Side-chain substitutions in a minibinder against the PpiC domain of SurA

The target was the PpiC domain of the chaperone SurA from Pseudoalteromonas atlantica: VAELKSRHILIKPSVILSDEKAEKMLTEFRKELLAGEADFAELAKEHSADPGSALRGGDLGWADPNVYVPAFRDTLQSLEVGEISQPVRSTHGWHLMQLMD

The starting design was an 80-residue minibinder: MTDGERARERAKLLRGLDELRQQKAKLQRLMAEAIRHFAGIKGPSLRDRARDVEKKSILRKKMAKADAVMAEVRRLIAGL

Predicted complex (target, then binder):
């Protein structure tokens, strides 16, 4: 399987951030990104709960998609290059993904 | 709120606090890694220095955010 280059923003629900609110945050981020009103890397740096990739603007680098949990993998494989996904739930929380290459 | 509901809420908040402590510990490890990484760069460029400053700034902000959330959770526990 060919490697894919991707980036993501993770919002993790907590005792003071409901699951619904986490999803809504990503819905709003997606709207802003599609309107050209926000920068994906800056949103990831500020908001992503995945601190390793957040430091790189959400960049996950080149990876075999099979290393990811099924919900993330399947979504990533369904995207066109440059496309930003809808919010996707995994065991880690809510993800907004973009296929880079 | 009944005593049972209060006890259940307290337990939930305490678990959340523990998760936040674990998240902060991960951020602290990443900060230590960032320090070691930059210390290992021989003759760092302006770009190397800028990336290091930004990385540490991001980590500090995330640690501060975790601290703020933990403080709020402790206030909620105290109100029970």

The site comprised a target loop bearing Ser14, Val15 and Ile16, and a largely helical stretch from Glu42 to Leu55. The binder's first helix lay against target Val15 and Pro51, and its second against target Ile16, Lys45 and Leu55. All structures and outcomes were computed, and none was confirmed by experiment. Each round modified the best design so far, the incumbent, and was judged against it.

In the first round, the binder was changed by Leu59Tyr, and predicted binding was impaired. The leucine, on the second helix, had packed against target Leu55. With tyrosine the complex could not be modelled confidently, perhaps because the ring fitted this aliphatic contact poorly.

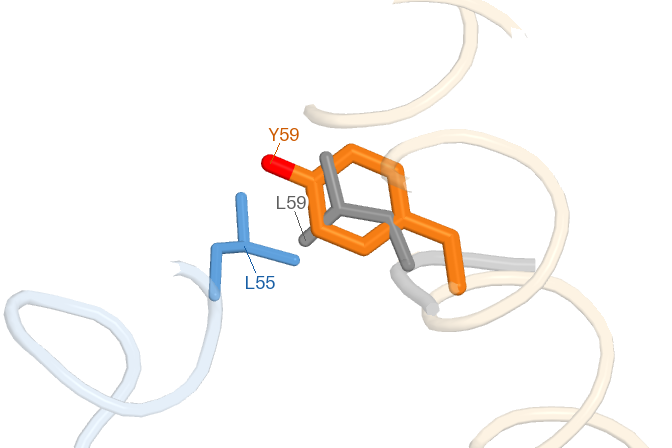
Leu59Tyr beside target Leu55, with the old side chain in gray, the new one in orange and the target in blue. These views use one predicted model apiece and draw its polar contacts as dashes; the description keeps to bonds found in a majority of the models.

Binding after Leu59Val was predicted to be weaker. Again no reliable pose emerged. Valine is hydrophobic but shorter than leucine, and may have fallen short of target Leu55.

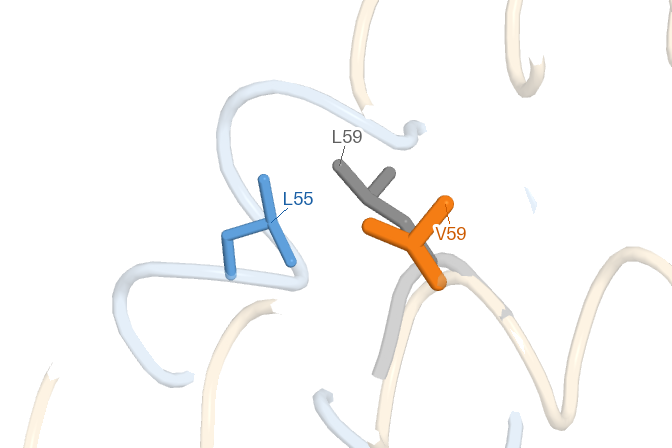
Leu59Val beside target Leu55.

After Lys62Met, the computed affinity was lower. From the second helix, the lysine had donated hydrogen bonds to the backbone of target Lys45 and Ser48. Methionine has similar reach but no amino group, which may explain why the binder's placement became uncertain.

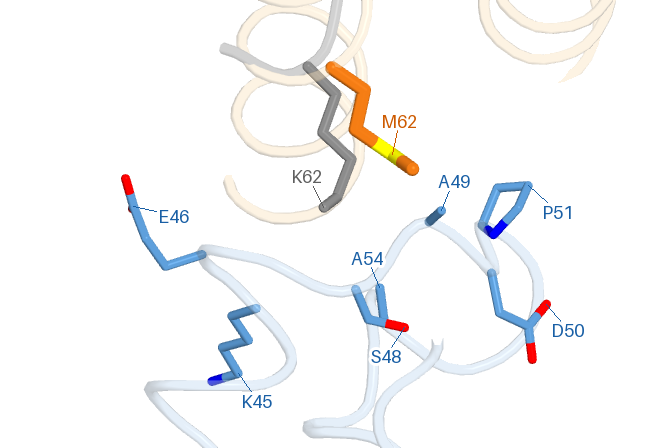
Lys62Met among target residues including Lys45, Glu46 and Ser48.

Leu20Phe made the binder a far better predicted partner for the target. The leucine, on the first helix, had made no consistent contact, whereas phenylalanine rested against target Ser14. Its larger ring plausibly bridged a gap to the loop. This variant became the incumbent.

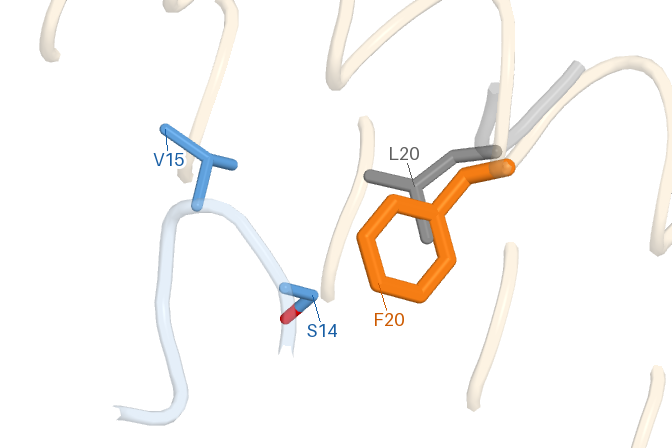
Leu20Phe beside target Ser14 and Val15.

The next round introduced Leu13Trp, and a large impairment of predicted binding followed. The first-helix leucine had packed against target Val15, and the variant had no dependable pose. The fused rings of tryptophan may have been too bulky there.

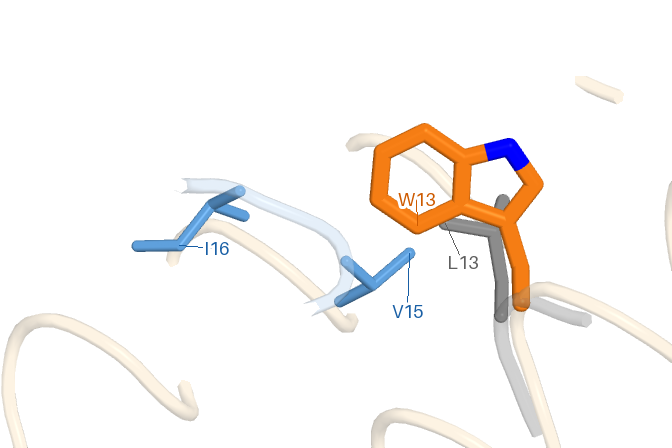
Leu13Trp, laid onto the earlier design's pose, near target Val15 and Ile16.

Modelled binding after Gly16Arg was much weaker. The glycine, on the first helix, had only grazed target Val15. The arginine variant could not be placed with confidence, suggesting little room for a long, charged side chain beside this nonpolar residue.

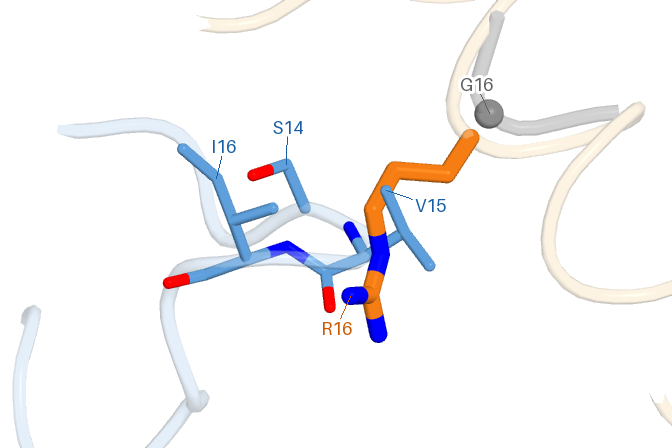
Gly16Arg, laid onto the earlier design's pose, near target Ser14, Val15 and Ile16.

After Gly16Asn and Phe20Val together, the expected affinity was far lower. The pair added a polar group near target Val15 and removed the ring that had met target Ser14, leaving no trustworthy pose. Either change could have been responsible.

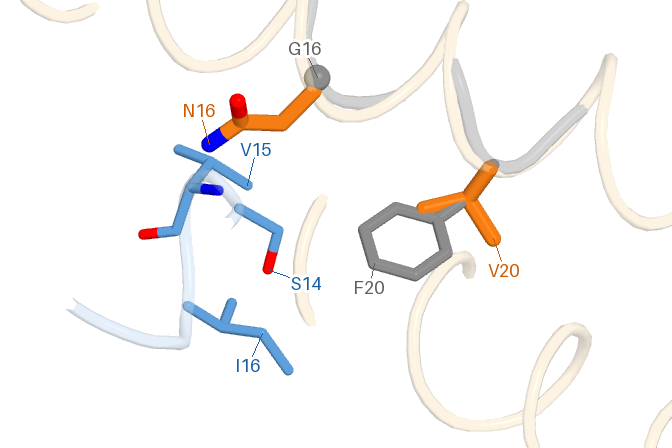
Gly16Asn and Phe20Val, laid onto the earlier design's pose, near target Ser14, Val15 and Ile16.

Gln23Asp made the design bind far worse in the prediction. The first-helix glutamine had lightly brushed target Ala49, and the variant's pose was uncertain. So slight a contact did not explain the loss, although burying a carboxylate may have been costly.

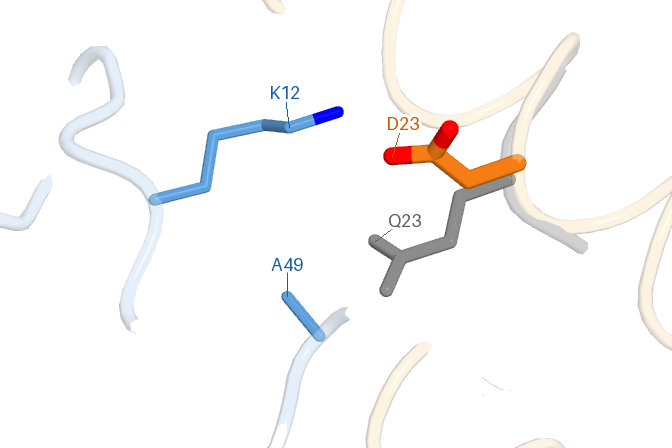
Gln23Asp, laid onto the earlier design's pose, near target Lys12 and Ala49.

The binder was next changed by Gln23Asp with Glu54Asp, and predicted binding was greatly impaired. On the second helix, Glu54 had formed a salt bridge with target Lys45 while lying near the like-charged target Glu42. No reliable complex was obtained. A shorter acid might strain that bridge, but Gln23Asp alone had already produced a large loss.

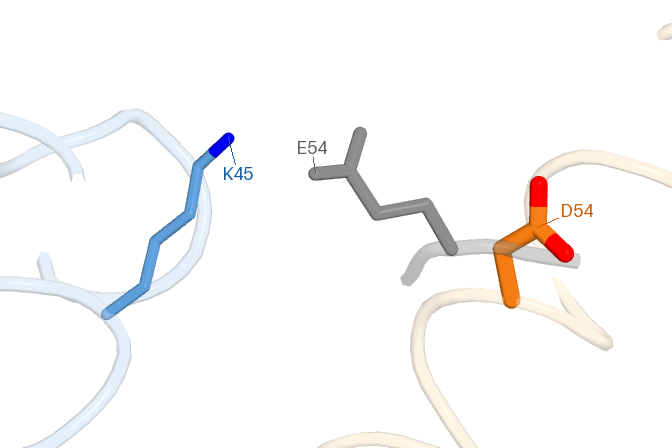
Glu54Asp beside target Lys45.

Binding after Val69Asp was predicted to be stronger. Both side chains packed against target Ile16 from the second helix, but new contacts appeared elsewhere: binder Phe20 and Glu72 met target Ile16, and binder Val73 met target Val15. Aspartate is an unlikely partner for isoleucine, so the benefit may have come from a closer seating of the surrounding binder surface on the loop. The substitution was carried forward alongside Leu20Phe.

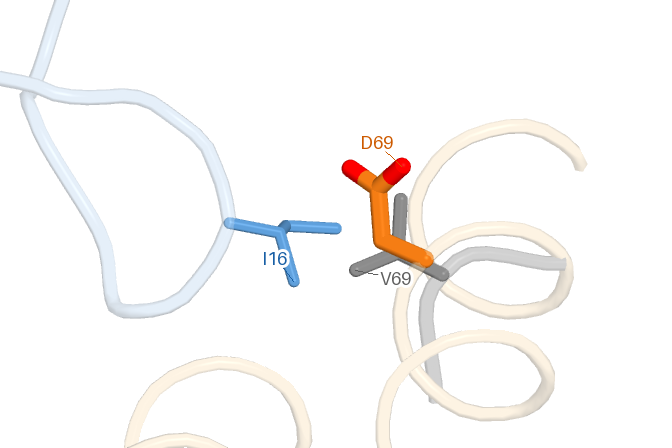
Val69Asp beside target Ile16.

After Glu54Asp and Leu59Pro, the computed affinity was much lower. The original residues had engaged target Lys45 and Leu55, respectively, and the variant could not be positioned reliably. Proline lacks the amide hydrogen needed within a helix and may have distorted the second one, though its effect was not isolated.

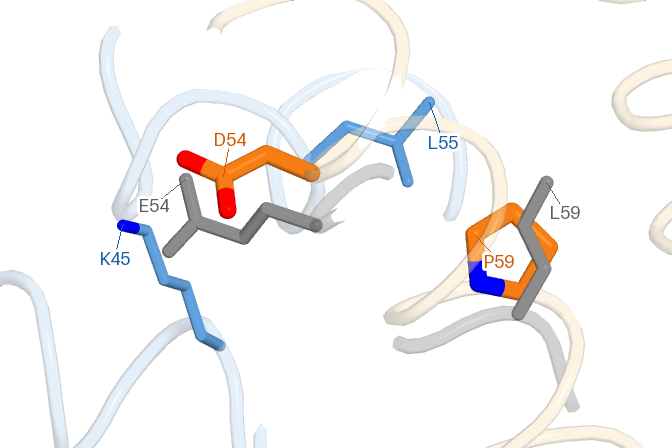
Glu54Asp and Leu59Pro beside target Lys45 and Leu55.

Lys26Gln and Ala34Val together made the design bind better in the prediction. Both lay on the first helix. Glutamine kept the lysine's packing against target Pro51, while valine just reached target Leu55 from a position that had lacked a stable contact. Binder Gln23 lost a hydrogen bond that it had by then formed to the backbone of target Ala49. Less charge and more nonpolar surface may have suited this hydrophobic patch, but neither substitution was tested alone. Both passed into the new incumbent.

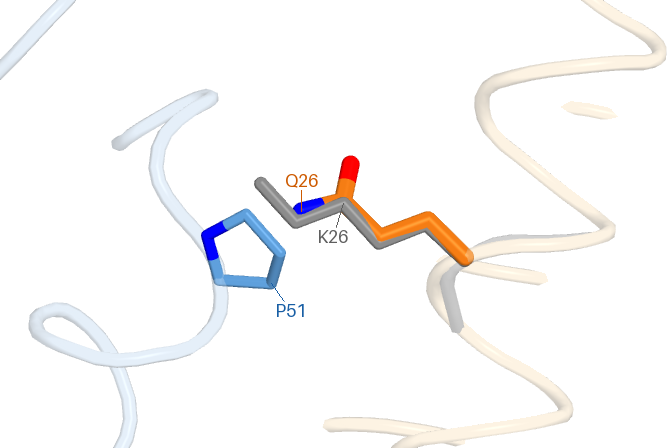
Lys26Gln beside target Pro51.

The following round introduced Leu30Ile, with essentially no net effect on predicted binding. The first-helix leucine had spanned target Pro51 and Leu55, whereas isoleucine held only the proline, and binder Val73 lost its contact with target Val15. The remaining hydrophobic packing apparently sufficed, but the incumbent was retained.

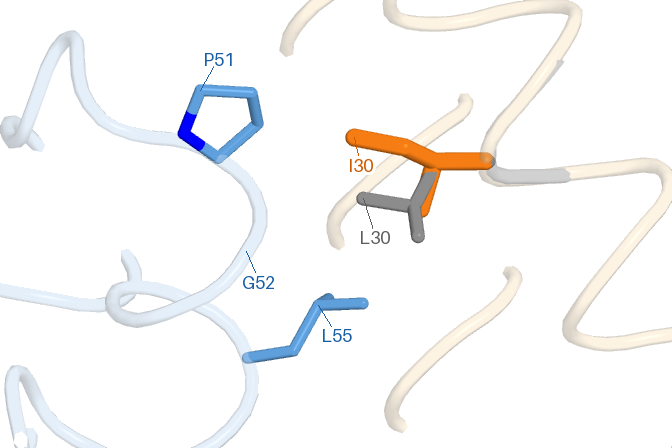
Leu30Ile beside target Pro51, Gly52 and Leu55.

Modelled binding after Asp69His was about the same. Histidine still lay against target Ile16, and binder Lys65 gained a hydrogen bond to the backbone of target Glu46. A negative charge therefore seemed unnecessary at position 69, although the aspartate stayed.

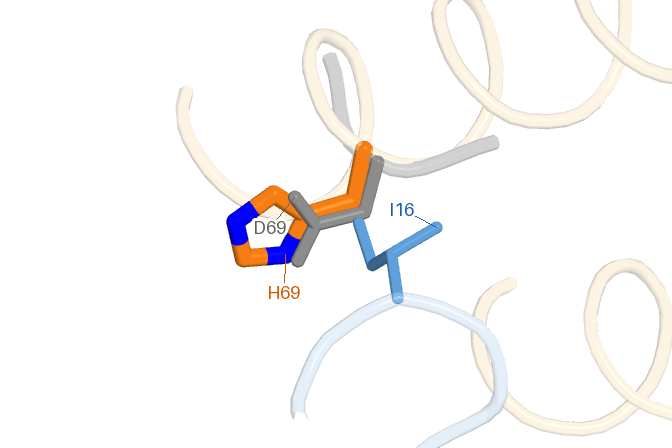
Asp69His beside target Ile16.

After Leu13Tyr and Leu59Ile, the expected affinity was little changed. Tyrosine preserved the contact with target Val15, and isoleucine that with target Leu55. Unlike the other replacements at position 59, isoleucine matches leucine in both size and character, which may explain its tolerance, though the background had also changed. Neither substitution was kept.

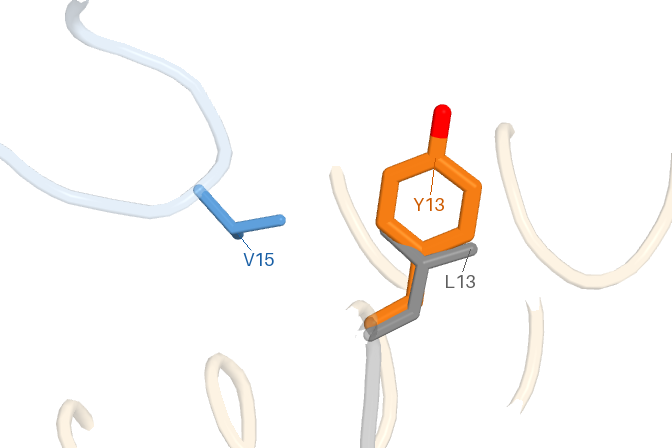
Leu13Tyr beside target Val15.

Lys55His made no appreciable difference to predicted binding. On the second helix, either side chain packed against target Leu55, suggesting that the contact relied on carbon surface more than on charge. The lysine remained.

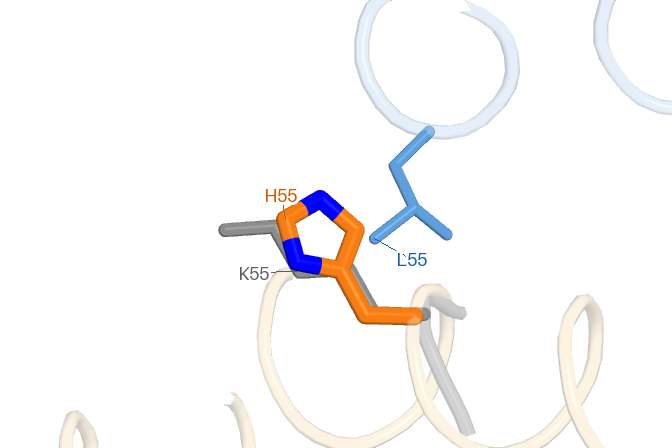
Binder Lys55His beside target Leu55.

The binder was then changed by Leu30Asp and Leu76Val, and predicted binding was severely impaired. Asp30 lost target Leu55 and scarcely reached target Pro51, while Val76, on the second helix, gave up a marginal contact with target Ile16. Binder Leu27, Glu54 and Val73 also ceased to pack against target Pro51, Lys45 and Val15, respectively. A charge on the hydrophobic patch seemed the likelier cause, but the two effects were not separated.

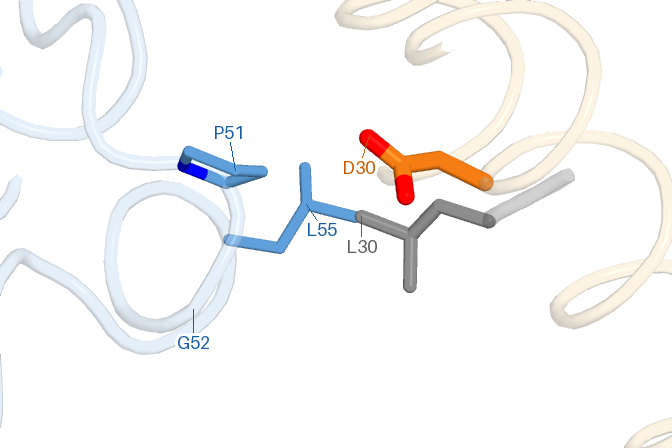
Leu30Asp beside target Pro51, Gly52 and Leu55.

Binding after Leu13Phe was predicted to be about the same. Phenylalanine kept the contact with target Val15, although binder Glu54 no longer packed against target Lys45. Position 13 thus appeared to accept a single ring without benefit, and the incumbent stood.

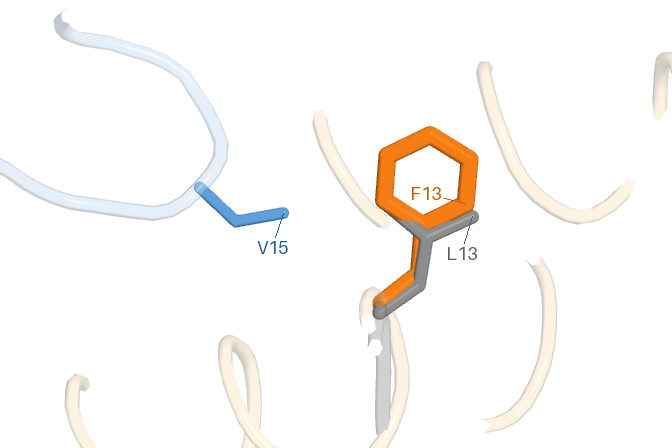
Leu13Phe beside target Val15.

The best design overall carried Leu20Phe, Lys26Gln, Ala34Val and Val69Asp, had a confidently modelled interface, and ranked far above the start in predicted binding: MTDGERARERAKLLRGLDEFRQQKAQLQRLMAEVIRHFAGIKGPSLRDRARDVEKKSILRKKMAKADADMAEVRRLIAGL

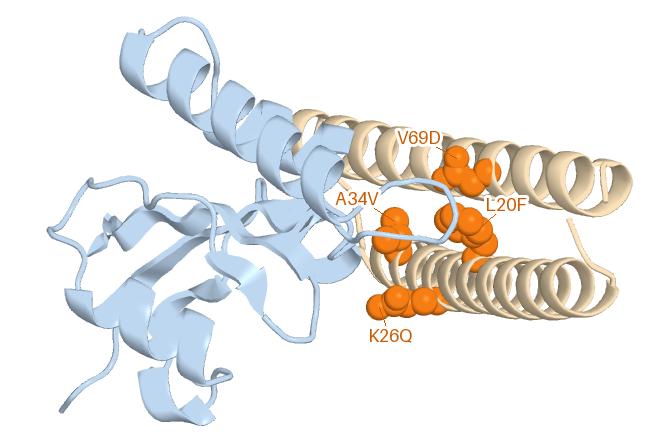
The final complex, with the target in pale blue, the binder in pale orange and the side chains that differ from the start as orange spheres.

The predictions favored a binder that covered both nonpolar parts of the site. Against the target loop from Ser14 to Ile16, they favored phenylalanine at binder position 20, leucine or a single aromatic ring at 13, and aspartate or histidine over valine at 69, with further packing from binder Lys12, Glu72 and Val73. Against target Pro51 and Leu55, they favored leucine-sized aliphatic side chains at binder positions 30 and 59, flanked by Leu27 and Ile58, together with the pairing of Gln26 and Val34; position 55 accepted lysine or histidine. The polar anchors were binder Lys62, donating hydrogen bonds to the target backbone, and binder Glu54, whose salt bridge with target Lys45 was never tested alone.

The predictions disfavored tryptophan at binder position 13, arginine in place of Gly16, aspartate at 23, tyrosine or valine at 59, and methionine at 62, each in the background where it was tried. Asparagine at 16, valine at 20 or 76, aspartate at 30 or 54, and proline at 59 appeared only in pairs that ranked far worse, so the case against each was less certain.